A binder for this transcriptional regulator from Actinomycetota faces a chemically mixed site. Proline, leucine and phenylalanine offer nonpolar surface, but they lie among hydroxyl, amide and charged groups that must either find partners or stay in water.

Target sequence: MTAARGGTRTPDGRQLGPGGGAPALGTTPAPGTTPARCCPPLAGPEISAEEAASAAALFKALADPHRVEIVNLLARRGEACVCEVQGAVGLAQPTVSFHLRKLTEAGLLVRERRGVWAYYSVDREALARLAQVFGEGAR

Starting minibinder, 87 residues: PPILDIDEWNAETLWEQFGDEDDLIMFLDKIYDKLAEEDPEKAKEYEELLDDLAENIDGSDKEFYKALDAIIEFLKKNGFREILAAV

Predicted complex (target, then binder):
Amino acid sequence: MTAARGGTRTPDGRQLGPGGGAPALGTTPAPGTTPARCCPPLAGPEISAEEAASAAALFKALADPHRVEIVNLLARRGEACVCEVQGAVGLAQPTVSFHLRKLTEAGLLVRERRGVWAYYSVDREALARLAQVFGEGAR
Amino acid sequence: PPILDIDEWNAETLWEQFGDEDDLIMFLDKIYDKLAEEDPEKAKEYEELLDDLAENIDGSDKEFYKALDAIIEFLKKNGFREILAAV
Repeated sequence: MTAARGGTRTPDGRQLGPGGGAPALGTTPAPGTTPARCCPPLAGPEISAEEAASAAALFKALADPHRVEIVNLLARRGEACVCEVQGAVGLAQPTVSFHLRKLTEAGLLVRERRGVWAYYSVDREALARLAQVFGEGAR
Repeated sequence: PPILDIDEWNAETLWEQFGDEDDLIMFLDKIYDKLAEEDPEKAKEYEELLDDLAENIDGSDKEFYKALDAIIEFLKKNGFREILAAV
């Protein structure tokens, strides 16, 4: 028995066949024909598969309200240490450290040690990668 | 609603109930809040166990379950049934 701690993921559904199946369609093309005219292909995405995977990791790191709050706090303040974040969000220090590590490992925060203290700030390049998903003008 | 009777907990069944690191850690953080209100010295002991769990949550399953078991045994030993019912 495997105790997977990353949650459950069941890749059940590779749809075979192209797109969506033929819904209400009694209009399946005849066997042996290519339905080129009804469904011209779209141009591919402007974001590479690698860029999409990188952005997805950032979105997964933000899929927690406390991490959203922490990122908002750091974006407004510029930087903070664990103690300052703890005071602002009201969580136990190990819990804050857990959230900061998840954000840092995803690449959304930068950790900088200054003496005995670690300071965290938002990585601006990571913000640019997130904004790229939404196209021009999202900076 | 409260999680099942603490006497039935072990690390594997508790993890199966949550299945998500964020949900688990936040549940354990709520327990800390209640302990800190009622018994600050025990809350300090609990916080050390929570710190160990947080450091090992991305580690091997063995180290993760060991850290979670330590928390469960702490809660059982100290009789925090009322606190757990409130979380």

Every structure described here, and every gain, loss or retention of binding, is computed rather than measured.

At the start, binder helix 2 pairs Glu21 and Asp22 with target Lys102 and Arg67, respectively, sets Ile25 against target Phe98, and hydrogen-bonds through Asp29 to target Thr95 and the Ala92 backbone. Helix 3 covers target Pro94. Each step modifies the best design so far, called the parent.

## Step 1: Y65N

With Y65N, predicted binding deteriorates sharply relative to the parent. Tyr65, in binder helix 4, only grazes target Ala3, too little contact to explain why the variant cannot be placed reliably. The ring may instead support the binder's own fold. Tyr65 stays.

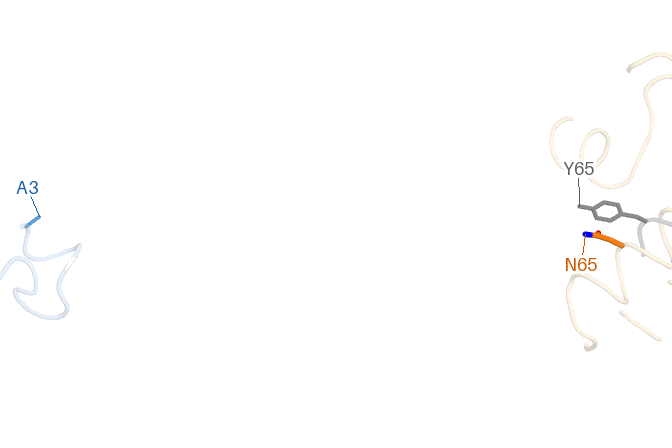
Y65N beside target Ala3, with the old side chain gray, the new one orange and the target blue. Throughout, dashed lines are the polar contacts of just the one model drawn; some don't hold up in repeat predictions, and the text doesn't count them.

## Step 2: E21K, D22E, E47Q, I57E

Together, E21K, D22E, E47Q and I57E are predicted to hurt binding badly, leaving no dependable complex. Lysine replaces the salt-bridge partner of target Lys102, and glutamate replaces a nonpolar loop residue touching target Phe98. Either could be costly, but neither is separated from the milder changes facing target Arg67 and Pro94. All are discarded.

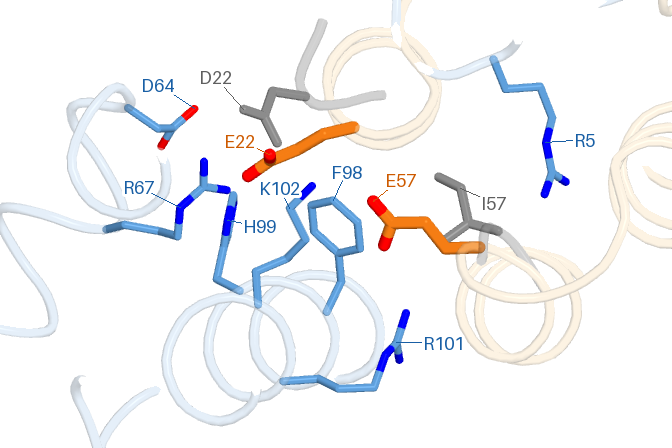
D22E and I57E overlaid on the parent's pose, with target Arg67, Phe98 and their neighbours.

## Step 3: D51M

If D51M is applied, modelled binding goes up. In binder helix 3, Asp51 lies against target Pro94, whereas methionine reaches both Pro94 and Gln93. A flexible, uncharged chain probably suits the proline ring better than a carboxylate, which is costly to strip of water. Although binder Asp29 loses touch with target Leu91, Met51 is carried forward.

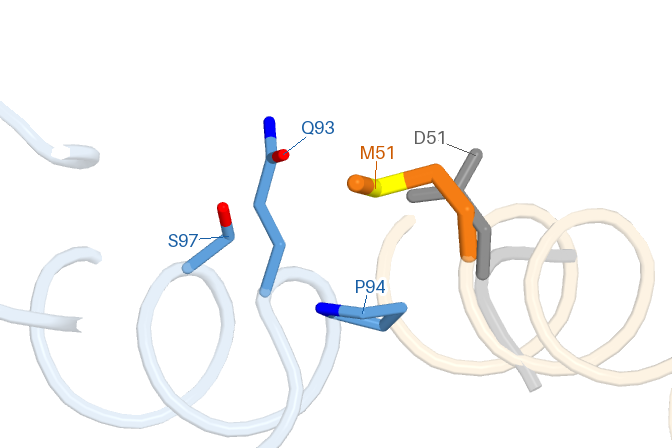
D51M with target Gln93, Pro94 and Ser97.

## Step 4: A54V

Bearing A54V, the binder is expected to bind more strongly. This helix 3 position keeps its contact with target Pro94 and its backbone hydrogen bond to target Arg101, and now also meets Phe98. Binder Ile25 gains contact with target Thr95. Valine's two extra methyl groups plausibly fill space between the target's rings, and it joins the parent.

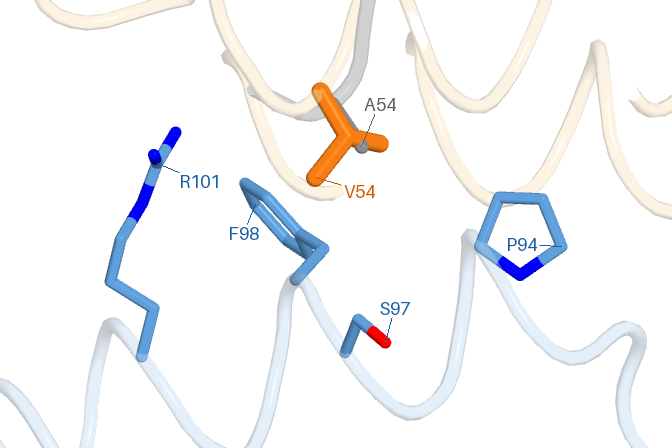
A54V with target Pro94, Ser97, Phe98 and Arg101.

## Step 5: D29N, Y32E, E47D, V54A

If D29N, Y32E, E47D and V54A are made, predicted binding is severely compromised, and the binder's placement becomes uncertain. The set reverses the previous gain, neutralizes the partner of target Thr95, puts an acid where a ring covered target Ala92, and shortens a side chain beside target Pro94. The loss cannot be apportioned, and the parent stands.

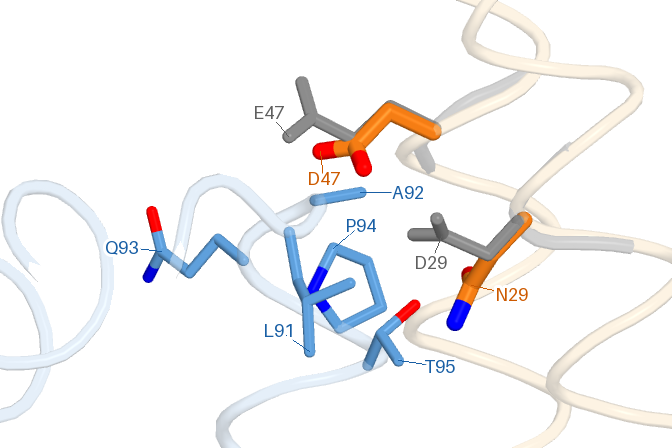
D29N and E47D overlaid on the parent's pose, along target Leu91 to Thr95.

## Step 6: I25R, D29E, L50I, I57L

Swapping in I25R, D29E, L50I and I57L leaves a much weaker predicted binder, with no trustworthy arrangement on the target. Arginine brings charge to where binder Ile25 meets target Thr95 and Phe98. It is the natural suspect, although the three conservative substitutions may contribute. None is kept.

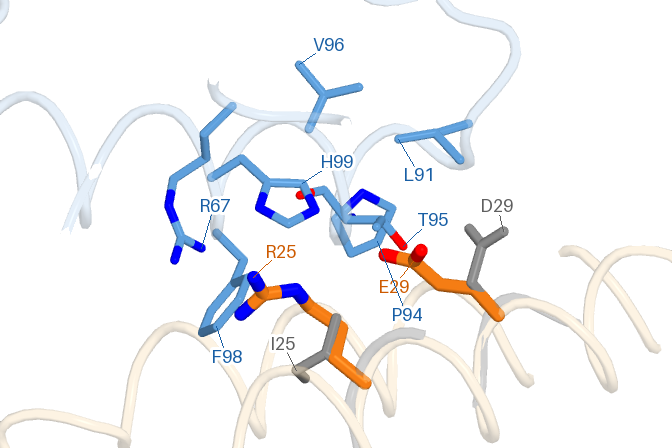
I25R and D29E overlaid on the parent's pose, near target Leu91, Thr95 and Phe98.

## Step 7: D29V

With D29V alone, computed binding deteriorates greatly, and no reliable complex emerges. Valine's side chain cannot reproduce the hydrogen bonds from binder Asp29 to target Thr95 and the Ala92 backbone, which suggests that these bonds help anchor helix 2. Aspartate remains.

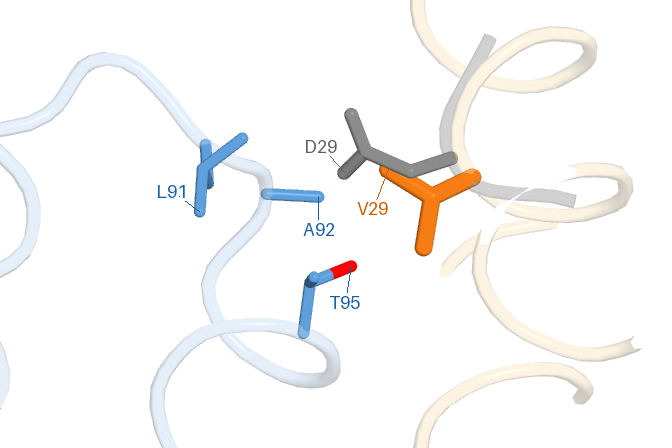
D29V overlaid on the parent's pose, with target Leu91, Ala92 and Thr95.

## Step 8: L50R

The L50R change hurts predicted binding severely. Leu50, in binder helix 3, rests on target Pro94, while the variant's position is unresolved. A long, charged side chain probably cannot stay hydrated in this nonpolar contact. The substitution is dropped.

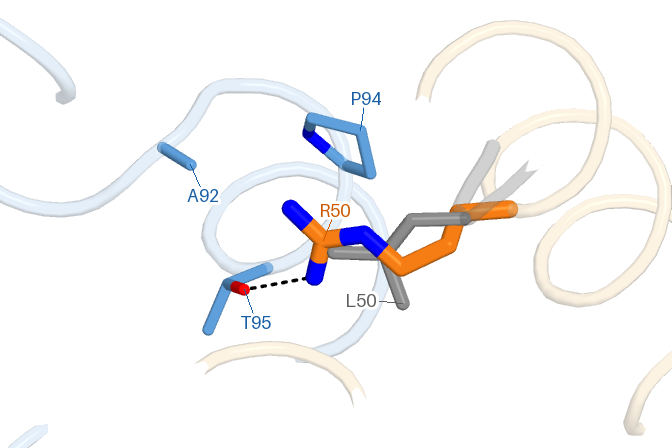
L50R with target Ala92, Pro94 and Thr95.

## Step 9: M51Y

If M51Y is applied, modelled binding stays roughly flat. Tyrosine covers target Gln93 and Pro94 just as methionine does, so the position seems to accept large, uncharged side chains of different shapes. The parent keeps Met51.

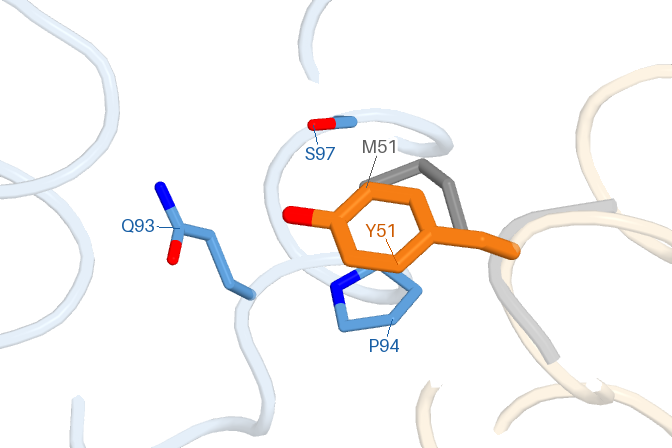
M51Y with target Gln93, Pro94 and Ser97.

## Step 10: E21Q, D29E, D33Q, L50M

Bearing E21Q, D29E, D33Q and L50M, the binder is predicted to bind more strongly. Binder Glu29, one methylene longer than aspartate, preserves the hydrogen bonds and extends its packing to target Leu91 and Ala92. Also in helix 2, Gln21 exchanges the salt bridge to target Lys102 for a hydrogen bond, and Gln33 newly brushes target Gly90 and Leu91.

In helix 3, Met50 maintains contact with target Pro94, and Glu47 gains a hydrogen bond to the target's Gln93 backbone. Glutamate's reach is an attractive explanation, but no variant isolates it. All four are carried forward, including D29E, which belonged to the discarded set in step 6.

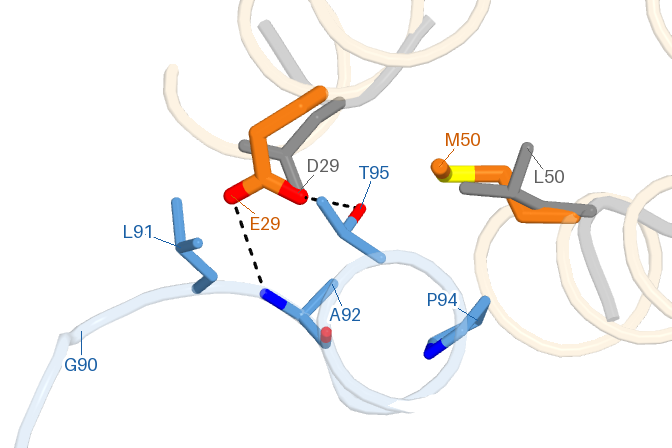
D29E and L50M with target Leu91, Ala92, Pro94 and Thr95.

## Step 11: L14M, M26A, L28F, D39N

If L14M, M26A, L28F and D39N are made, predicted binding is essentially untouched. Binder positions 14, 28 and 39 make no lasting target contact before or after. Alanine at 26 gives up the contact with target His66, which therefore appears dispensable, unless the other changes compensate. The parent is retained.

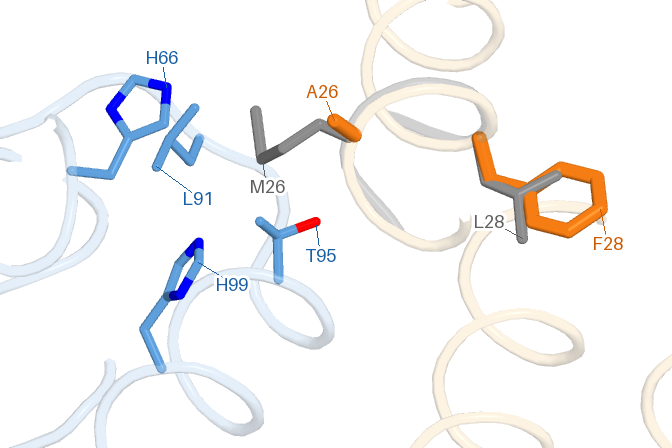
M26A and L28F with target His66, Leu91, Thr95 and His99.

## Step 12: L28F

Swapping in L28F alone leaves predicted binding about as good as before. Neither side chain at this helix 2 position engages the target, and the binder apparently accommodates the ring. Leu28 stays.

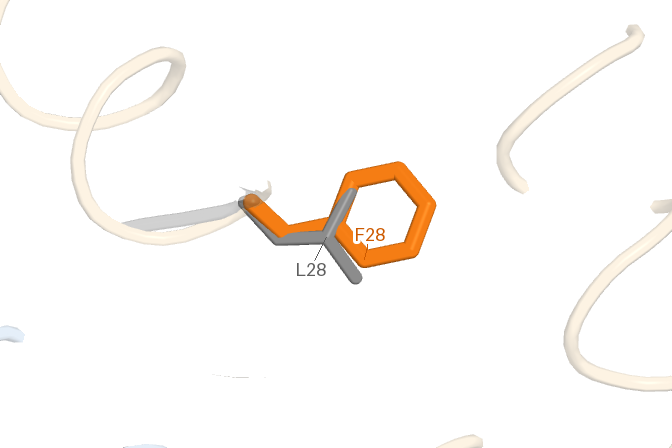
L28F, with no target residue near enough to draw.

## Step 13: I25M

With I25M, computed binding persists nearly unchanged. Both residues lie against target Thr95 and Phe98, suggesting that nonpolar bulk matters more here than branching. Ile25 is retained.

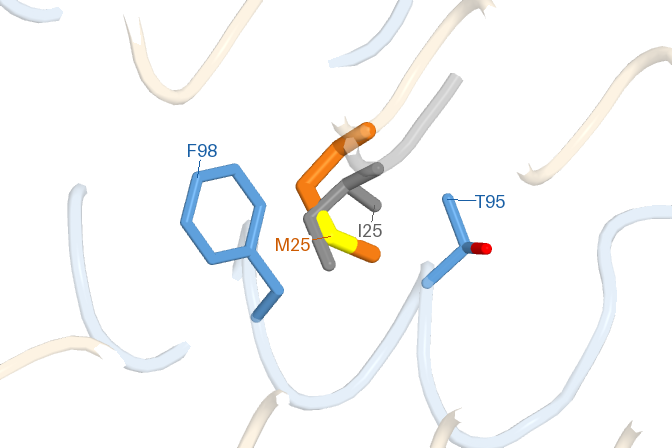
I25M with target Thr95 and Phe98.

## Step 14: E47S

The E47S change is about neutral for predicted binding. Serine still touches target Pro94 but loses the hydrogen bond to the Gln93 backbone, while binder Met51 picks up target Ser97. Either that bond is worth little or the new contact offsets it. Glu47 stays.

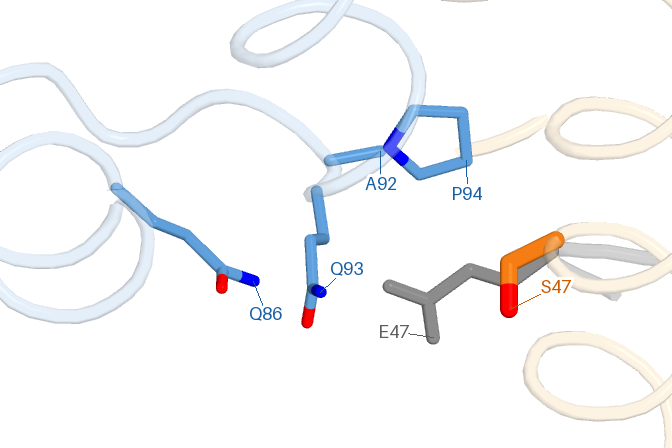
E47S with target Gln86, Ala92, Gln93 and Pro94.

## Step 15: E29G

If E29G is applied, modelled binding goes down steeply. Lacking a side chain, glycine loses the hydrogen bonds and only skims target Ala92 and Thr95. The effect spreads to binder helix 3, where Glu47 and Met51 lose interactions with target Gln93 and Val54 loses its bond to target Arg101, although Met51 gains target Ser97. Binder Glu29 thus appears to help seat both helices, and it is kept.

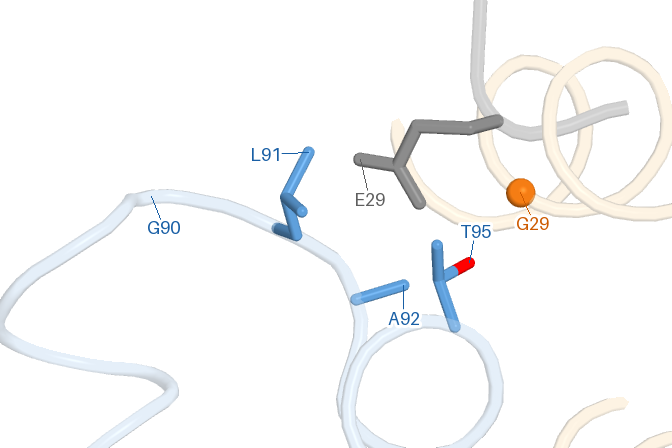
E29G with target Gly90, Leu91, Ala92 and Thr95.

## Step 16: E29Y

Bearing E29Y, the binder is expected to bind far less strongly. Tyrosine still covers target Leu91 and Ala92, but hydrogen-bonds to the Gly90 backbone instead of Ala92 and Thr95. Binder Ile25 and Met26 lose target Thr95 and His66, respectively, while binder Met51 and Val54 gain target Ser97. Bulk and a relocated hydrogen bond apparently cannot replace the carboxylate, so the parent stands.

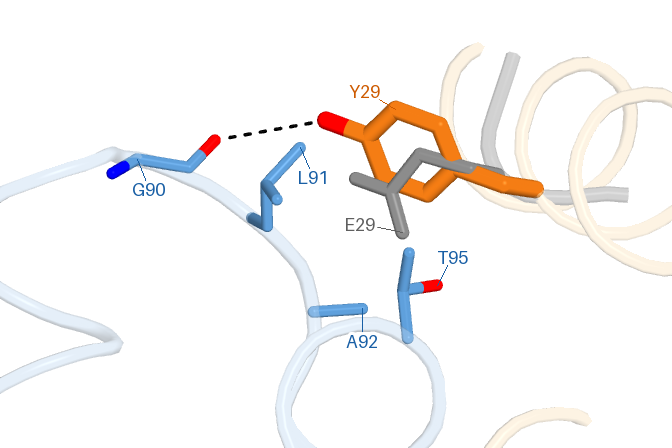
E29Y with target Gly90, Leu91, Ala92 and Thr95.

## Step 17: E55T

If E55T is made, predicted binding is little affected. Glu55, in binder helix 3, only brushes target Arg101, as does threonine. Nearby opposite charges need not form a useful salt bridge. The substitution is not adopted.

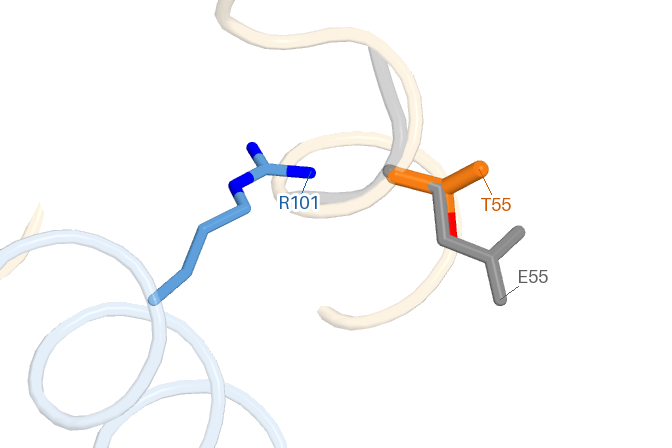
E55T beside target Arg101.

## Step 18: E55R

Swapping in E55R leaves a binder of about equal predicted strength. Contact with target Arg101 remains marginal despite the charge reversal, probably because the side chains can stay apart in water. Glu55 remains.

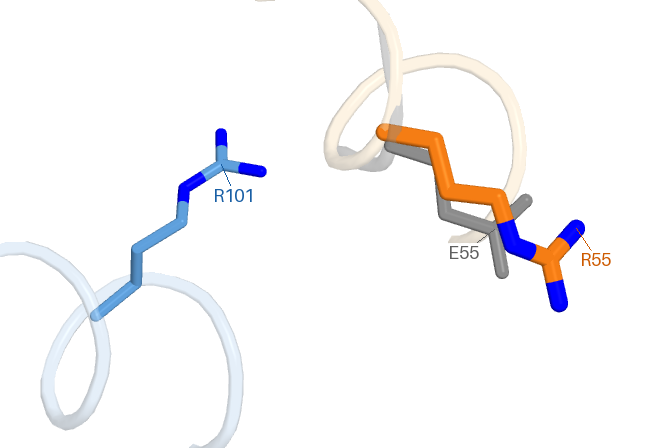
E55R beside target Arg101.

## The resulting design

The best design is the one from step 10, carrying E21Q, D29E, D33Q, L50M, D51M and A54V. It is predicted to bind far better than the starting design, and its interface is modelled with confidence.

Final sequence: PPILDIDEWNAETLWEQFGDQDDLIMFLEKIYQKLAEEDPEKAKEYEELMMDLVENIDGSDKEFYKALDAIIEFLKKNGFREILAAV

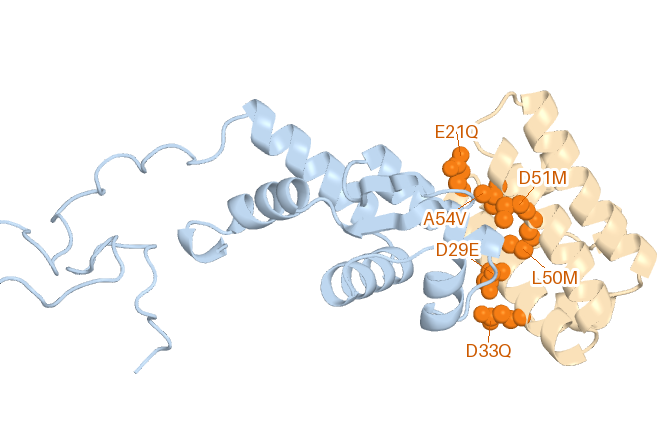
The final complex, with the target pale blue, the binder pale orange and side chains that differ from the start as orange spheres.

## What the target wants

The predictions favor a polar anchor beside a nonpolar patch. The anchor is a carboxylate at binder position 29, glutamate in the best design, hydrogen-bonded to target Thr95 and the Ala92 backbone. The patch comprises binder positions 25, 50, 51, 54 and 57, which cover target Pro94 and Phe98. Isoleucine or methionine serves at 25, leucine or methionine at 50, and methionine or tyrosine at 51. Valine is preferred to alanine at 54, and 57 remains isoleucine.

At the edge, binder Gln21 and Asp22 give target Lys102 and Arg67 polar partners, though neither is tested alone, while binder positions 28, 47 and 55 tolerate the changes tried. The predictions argue against valine, glycine or tyrosine at 29, against charge in the nonpolar patch, most clearly at 50, and against trading binder Tyr65 for asparagine, however slight its contact with the target.